Substitutions in a minibinder against glutathione peroxidase

The target is glutathione peroxidase from Aureicoccus marinus.

Target sequence: MDSLQNSLDKLQNRKENTLADPLVSIYEIPVTSLNGEPLDMKQFKGKYLLIVNVASRCGFTKQYKAMEAVYQEYGERLAMLGMPCNQFAGQEPGNAEEIQAFCDRHFGVSFPLSEKVKVKGTDQHPVYSWLTKAEQNGRMDTKVKWNFQKYLIDPEGRLVDVFYSVTAPDSNKILRHLN

Starting binder: QLEESLSEMLEALKQMLREFQRVMRRFRQGEGDEFYDFDDEDASDGNREAQMAAIAKDFADMFAEALDDFLEELLQ

Modelled complex:
Amino acid sequence: MDSLQNSLDKLQNRKENTLADPLVSIYEIPVTSLNGEPLDMKQFKGKYLLIVNVASRCGFTKQYKAMEAVYQEYGERLAMLGMPCNQFAGQEPGNAEEIQAFCDRHFGVSFPLSEKVKVKGTDQHPVYSWLTKAEQNGRMDTKVKWNFQKYLIDPEGRLVDVFYSVTAPDSNKILRHLN
Amino acid sequence: QLEESLSEMLEALKQMLREFQRVMRRFRQGEGDEFYDFDDEDASDGNREAQMAAIAKDFADMFAEALDDFLEELLQ
Repeated sequence: MDSLQNSLDKLQNRKENTLADPLVSIYEIPVTSLNGEPLDMKQFKGKYLLIVNVASRCGFTKQYKAMEAVYQEYGERLAMLGMPCNQFAGQEPGNAEEIQAFCDRHFGVSFPLSEKVKVKGTDQHPVYSWLTKAEQNGRMDTKVKWNFQKYLIDPEGRLVDVFYSVTAPDSNKILRHLN
Repeated sequence: QLEESLSEMLEALKQMLREFQRVMRRFRQGEGDEFYDFDDEDASDGNREAQMAAIAKDFADMFAEALDDFLEELLQ
């Protein structure tokens, strides 16, 4: 009985924390787009949102193609935000114009891109402070480990899950949430 | 379908290993501080063994998750 009750308590605790409301709204965080204009995060309300730290000189850069394909196919239910970052092996060294030209030329990216940001360390962008700290997102502490790490946000602004670089943007692990 | 999914997962694992080898090679050549930000206090102190361990742990965690995904697909 005590062992069974302990197991039931653990399961109930996981259920109670599965999709906890965040302590800070991600939609209120200021973001600057790659072209230097404000990017209003409120535009993503009501859709799933996949946030991906991206780089133009990574072995995973070809994932831009799958990101664009998913964005085109699921755009009514899934928004996409790419956030360029140079913190992993210096694989995004270019300025905003160079990044934009690369994305246009090689992948025809039509989803929003932010300005180049930091995703780890004490000066990480506030979006990544929210994504990585349970005290803000209400659900989990994480660390961005490499380029093309993915965070899924539900239509109400709750953190759903994190996926590492090796998980493709069109993986069923991600798309099953869209129903 | 299944074969294509497993092939893509295997290729992603190979790419992660190539990324790891590149990072470790450049770090041993003295370039690590210029292109790898360390979160851990011990690694940020410039301790090379702690820095290498932090990099290796990040990749090991990613490999472990990718391997779990790969095995899950195989056992279906």

Every structure and binding outcome here comes from computation, not from experiment.

Round 1. The binder's Met16 rests on target Phe60 and Val166, and its Asp58 forms salt bridges with target Lys143 and Lys145. True or false: the M16R, D58Y variant binds less tightly than the starting design. Prediction: true, far less tightly. No reliable pose emerges. Putting a charge against a hydrophobic patch and removing an acid from between lysines could each be responsible. The starting design remains the incumbent, the best so far.

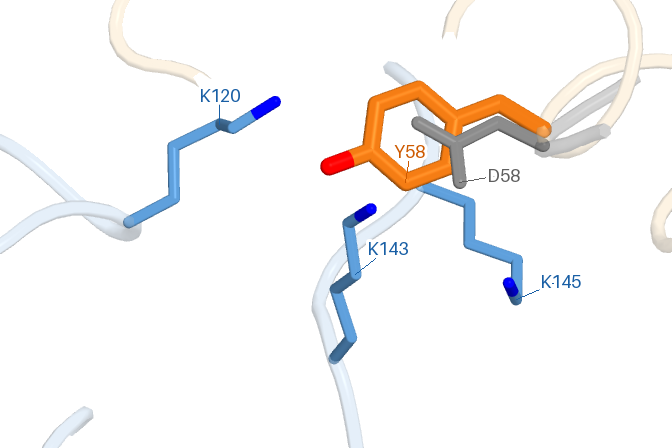
D58Y, laid onto the earlier pose, beside target Lys120, Lys143 and Lys145, with the old side chain gray, the new one orange and target residues blue. The close-ups each come from a single predicted structure, whose polar contacts are dashed; a bond that most other predictions lack is treated as absent in the text.

Round 2. Binder Arg22 only grazes target Arg57 and Gln91, while Glu65 lies against target Tyr164. True or false: with R22G and E65D, the binder no longer binds as well as the incumbent. Prediction: false, it binds about as well. Gly22 makes no lasting contact and the shorter Asp65 still reaches Tyr164, so little seems lost. The incumbent stays.

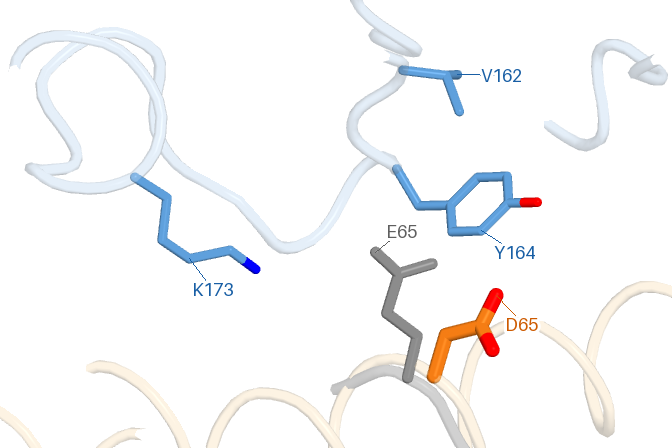
E65D with target Val162, Tyr164 and Lys173.

Round 3. Tyr36, in the binder's loop, brushes target Gln87, Lys120 and Trp146. Would you expect Y36L to destabilise the complex? Prediction: no, the complex is likely stabilised. Leu36 has no persistent contact. Binder Arg26 gains a hydrogen bond to the backbone of target Ala89, and Asp39 leaves target Lys120. The loop may settle differently, but the contacts do not clearly explain the gain. Y36L is carried forward.

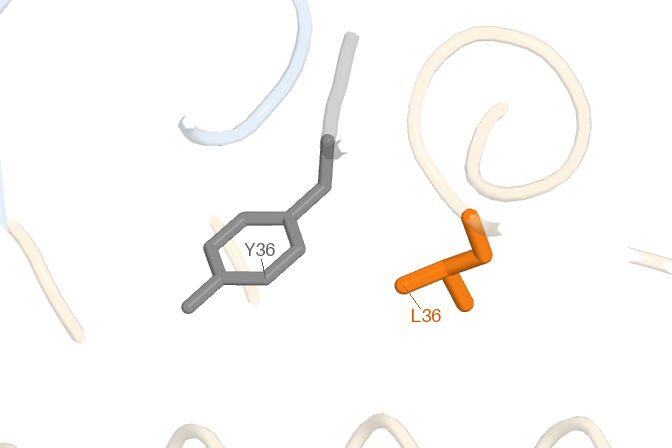
Y36L, with the old binder laid onto the new pose and no target residue near enough to draw.

Round 4. Binder Gln15 touches target Phe60, while Asp37 has no regular partner in the incumbent. If you tried Q15I and D37P, what would you anticipate for binding? Prediction: an improvement. The pose shifts, with Ile15 against target Gly59 and Phe60, and Pro37 against target Phe88 and Trp146. The binder's loop gains backbone hydrogen bonds to target Ala89 and Lys120. Nonpolar side chains plausibly suit these aromatic surfaces, though neither substitution can claim the credit alone. Both are kept.

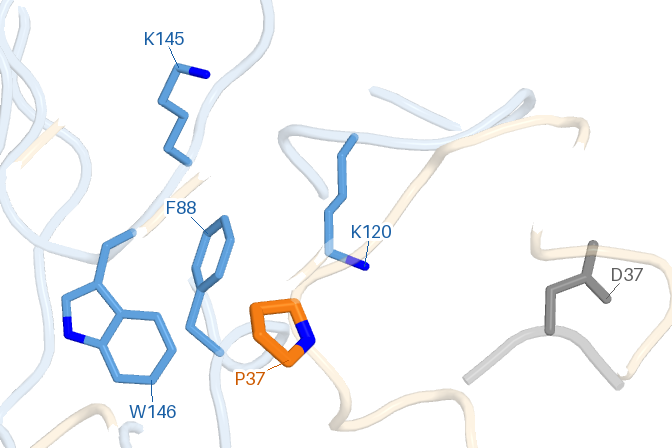
D37P, with the old binder laid onto the new pose, among target Phe88, Lys120, Lys145 and Trp146.

Round 5. Binder Ala12 touches target Val166. Binder Phe35 lies on target Ala89 and Gly90, with a backbone hydrogen bond to Ala89. In what direction, if any, would A12F with F35M move binding? Prediction: downward. Phe12 reaches target Phe60, Gln63, Val166 and Ala168, but the pose shifts, Met35 comes away, and binder Leu36 loses its backbone bond to target Lys120. The loosened loop may outweigh the added packing. Neither substitution is kept.

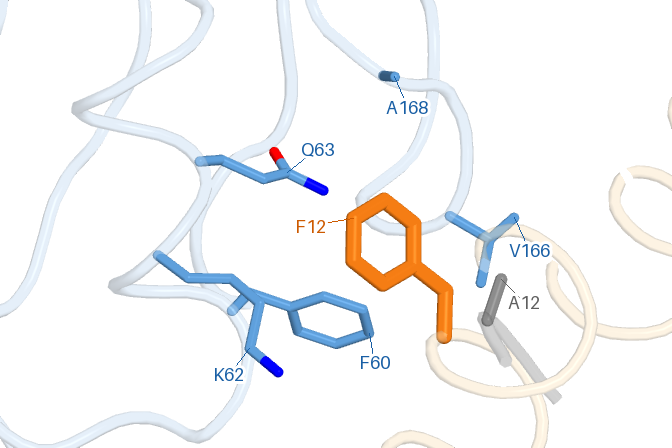
A12F with target Phe60, Lys62, Gln63, Val166 and Ala168.

Round 6. Binder Asp69 hydrogen bonds to target Thr167 and pairs with Lys173. Binder Glu72 leans on that lysine and pairs with target Arg176. True or false: the D69Q, E72D variant binds less tightly than the incumbent. Prediction: true, it binds less tightly. Gln69 merely touches Lys173, Asp72 falls out of contact, and binder Asp68 also loses its salt bridge to Lys173. This polar network probably depends on side-chain length. The incumbent stands.

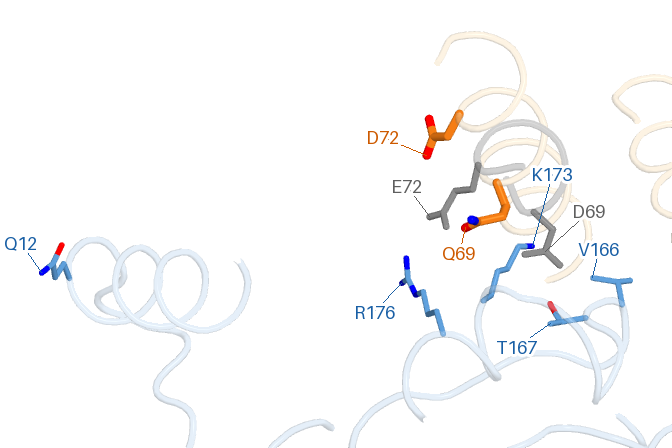
D69Q and E72D near target Thr167, Lys173 and Arg176.

Round 7. Binder Arg26 rests on target Ala89, and Pro37 on target Phe88 and Trp146. True or false: with R26A and P37D, the binder no longer binds as well as the incumbent. Prediction: false, binding is roughly equal. Ala26 loses touch, but Asp37 hydrogen bonds to target Gln87 and the binder's Leu36 takes over Phe88 and Trp146. Asp37 also forms a salt bridge with target Lys118, so the loop apparently has more than one workable arrangement. Nothing is carried forward.

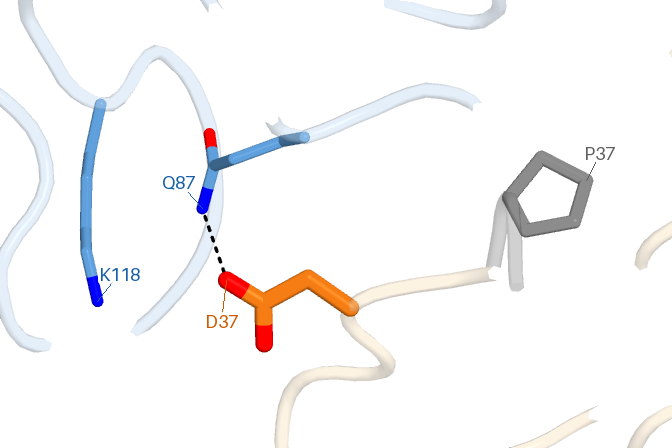
P37D, with the old binder laid onto the new pose, beside target Gln87 and Lys118.

Round 8. Asp42, in the binder's second helix, has no lasting hold on the target. Would you expect D42E to destabilise the complex? Prediction: no, its stability likely stays the same. The longer Glu42 just skims target Lys143, presumably too lightly to matter. The incumbent is unchanged.

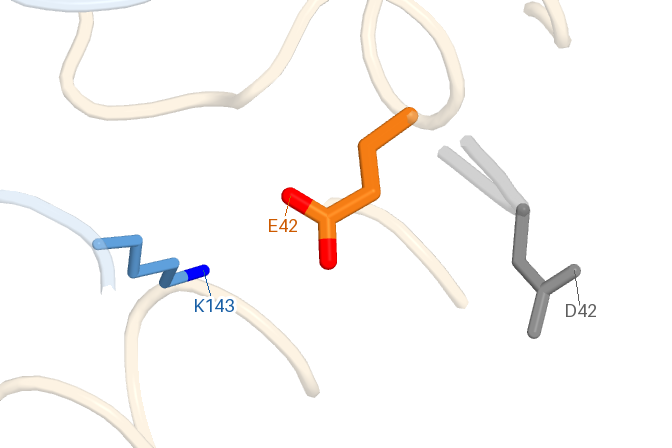
D42E, with the old binder laid onto the new pose, near target Lys143.

Round 9. Binder Met16 sits on target Phe60 and Val166, and Asp69 engages target Thr167 and Lys173. What would you anticipate from M16L with D69N? Prediction: an improvement in binding. Leu16 keeps both hydrophobic partners. Asn69 hydrogen bonds to Thr167 and Lys173, while binder Glu72 gains a salt bridge to that lysine. Leucine may fit more snugly, and asparagine keeps aspartate's reach without its charge, but their shares cannot be separated. This variant becomes the incumbent.

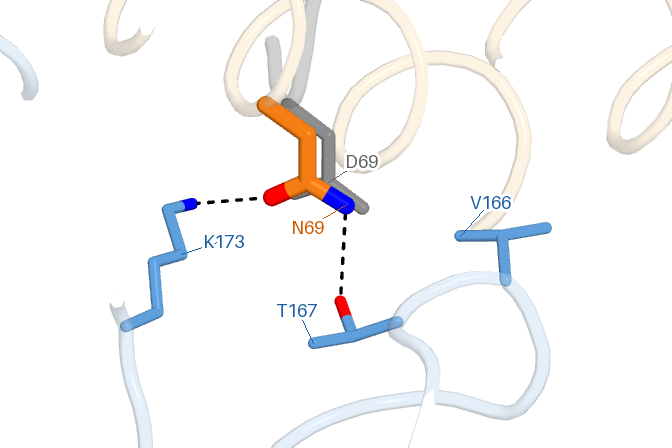
D69N with target Val166, Thr167 and Lys173.

Round 10. Binder Leu36 makes a backbone hydrogen bond to target Lys120, and the binder's Ala60 has no steady contact. Which way, if any, would L36Y with A60G move binding? Prediction: upward. Tyr36 lies against target Trp146 and hydrogen bonds to the backbone of Lys145. Binder Pro37 trades Trp146 for target Gln87 and Lys120, and Gly60 stays out of contact. The tyrosine removed in round 3 may be better placed now that proline follows it, although Gly60 could also contribute. Both substitutions are kept.

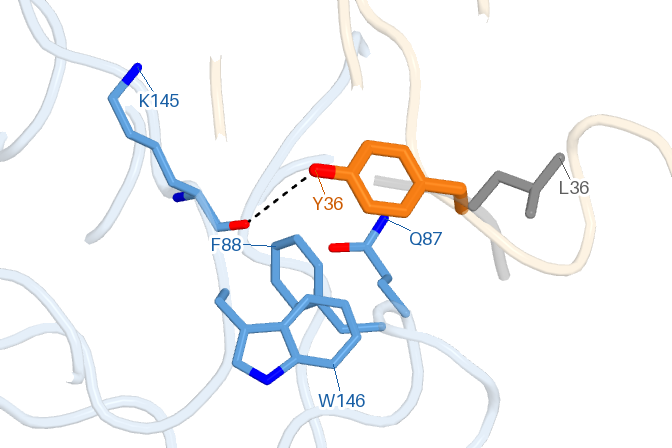
L36Y with target Gln87, Phe88, Lys145 and Trp146.

Round 11. Neither Asp40 nor Asp42 of the binder touches the target consistently. True or false: the D40P, D42E variant binds less tightly than the incumbent. Prediction: false, binding is about equal. Pro40 meets target Thr122, and Glu42 pairs with target Lys120 and touches Lys143, which binder Asp39 stops resting on. Such peripheral contacts may simply replace one another. The incumbent stays.

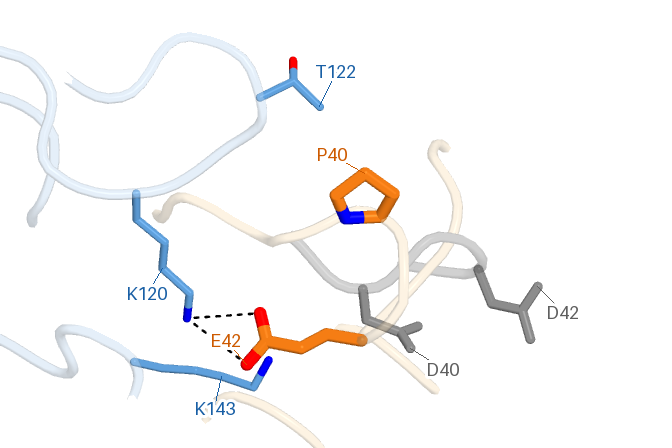
D40P and D42E, with the old binder laid onto the new pose, near target Lys120, Thr122 and Lys143.

Round 12. Binder Ala12 touches target Val166, while Met52 has no regular contact. True or false: with A12F and M52A, the binder no longer binds as well as the incumbent. Prediction: false, it does about as well. Phe12 spreads over target Phe60, Gln63, Val166 and Ala168, and Ala52 stays out of contact. Binder Glu11 pairs with target Lys62, but binder Glu8 nears target Asp170, and that repulsion may offset the gains. Neither substitution is kept.

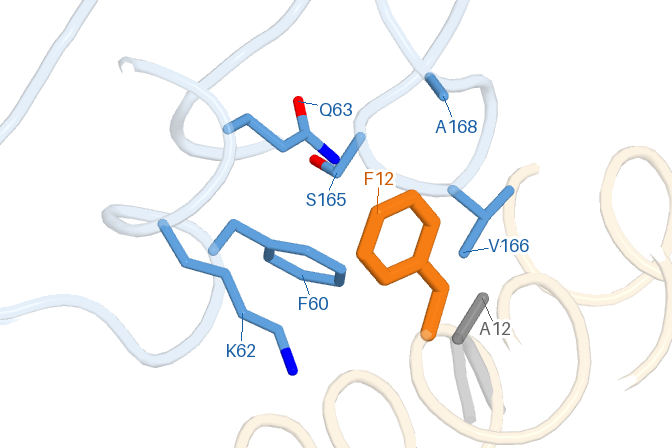
A12F beside target Phe60, Gln63, Val166 and Ala168.

Round 13. Binder Ser44 has no steady partner, and Ala12 still rests on target Val166. Would you expect A12F with S44P to destabilise the complex? Prediction: no, stability is likely little changed. Pro44 finds no partner either, and Phe12 covers the same patch as before. Binder Glu19 loses its hydrogen bond to the backbone of target Gly59, so the bulky ring may gain contacts at a cost to its own helix. The incumbent holds.

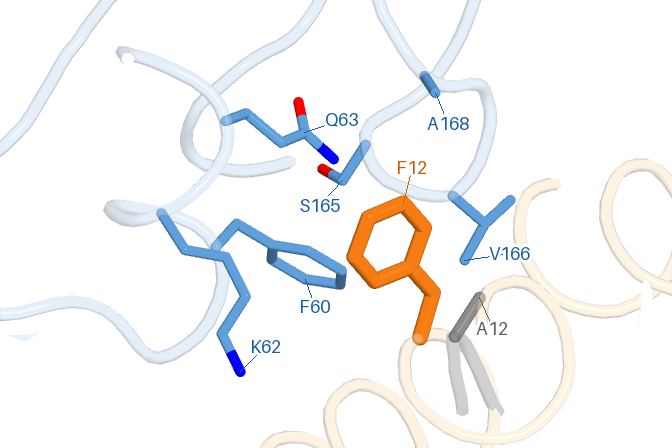
A12F against target Phe60, Gln63, Val166 and Ala168.

Round 14. Binder Ala12 meets target Val166, and Phe35 holds target Ala89 through packing and a backbone hydrogen bond. What would you anticipate from A12F with F35M on the present incumbent? Prediction: essentially no change in binding. Phe12 adds target Lys62 to its patch, and Met35 preserves both links to Ala89. The contrast with round 5 suggests that methionine is tolerated when the loop stays seated. The pair is not adopted.

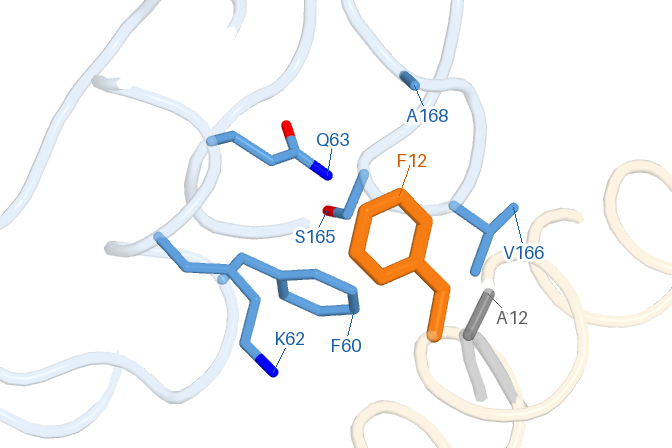
A12F among target Phe60, Lys62, Gln63, Val166 and Ala168.

Round 15. Binder Asp39 touches target Lys120 and forms a salt bridge with Lys143. In what direction, if any, would D39E move binding? Prediction: none, it stays about where it is. Glu39 keeps Lys120 and exchanges the salt bridge for a hydrogen bond to the backbone of target Gly121, apparently an even trade. Asp39 is retained.

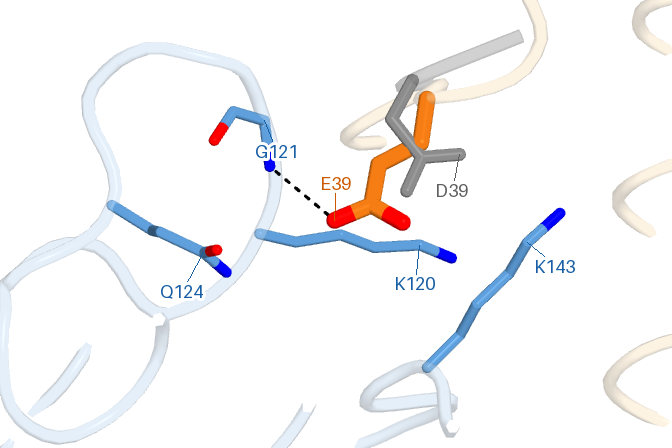
D39E with target Lys120, Gly121 and Lys143.

Round 16. Binder Leu16 sits on target Phe60 and Val166, and binder Phe59 on target Trp146. True or false: the L16F, F59L variant binds less tightly than the incumbent. Prediction: true, and by a wide margin. Phe16 keeps Phe60 but leaves Val166 for Trp146, Leu59 loses contact, and binder Met62 comes off target Lys145. Moving bulk from one helix to another probably spoils the fit around the tryptophan, though either substitution might dominate. Both are dropped.

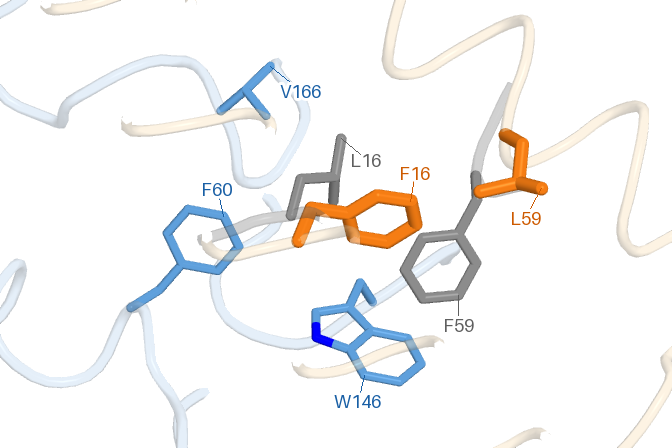
L16F and F59L with target Phe60, Trp146 and Val166.

Round 17. Binder Asp39 engages target Lys120 and Lys143, and Met62 lies across target Lys145, Trp146 and Tyr164. True or false: with D39I and M62I, the binder no longer binds as well as the incumbent. Prediction: false, it binds about as well. Ile39 touches both its lysines without a salt bridge, while binder Asp58 picks one up with Lys143. Ile62 exchanges Trp146 for target Val166. These swaps seem to balance, and the incumbent stays.

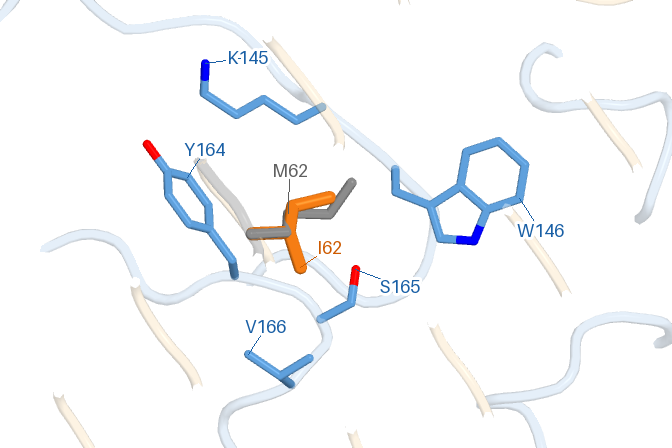
M62I with target Lys145, Trp146, Tyr164 and Val166.

The best design is the one from round 10, predicted to bind far better than the start, with a confidently modelled interface. It carries Q15I, M16L, D37P, A60G and D69N, with Tyr36 restored.

Final binder: QLEESLSEMLEALKILLREFQRVMRRFRQGEGDEFYPFDDEDASDGNREAQMAAIAKDFGDMFAEALDNFLEELLQ

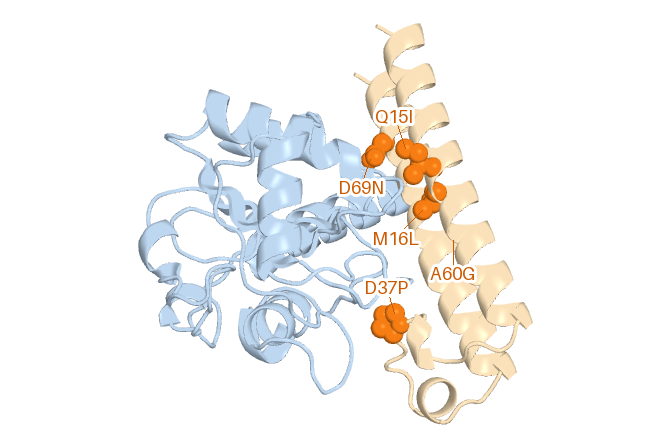
The final complex, with the target pale blue, the binder pale orange and side chains that differ from the start as orange spheres.

What does this target want from a binder? The predictions favor a hydrophobic centre, with aliphatic residues at binder positions 15 and 16 on target Phe60, and with Val23, Tyr36, Phe59 and Met62 around target Trp146. Alanine suffices at 12. The binder's loop does well with a backbone hydrogen bond from position 35 to target Ala89, and with Pro37 against target Phe88, though aspartate can serve at 37.

Around that centre, the predictions favor binder acids at 58 and 61 for target Lys145, a short polar residue at 69 for target Thr167 and Lys173, and a glutamate at 72 to reach target Arg176. Extra contacts from binder positions 12, 39, 40 and 42 bring no predicted gain. The combinations to avoid are arginine at 16 with tyrosine at 58, phenylalanine at 16 with leucine at 59, and glutamine at 69 with aspartate at 72, along with changes that unseat the loop.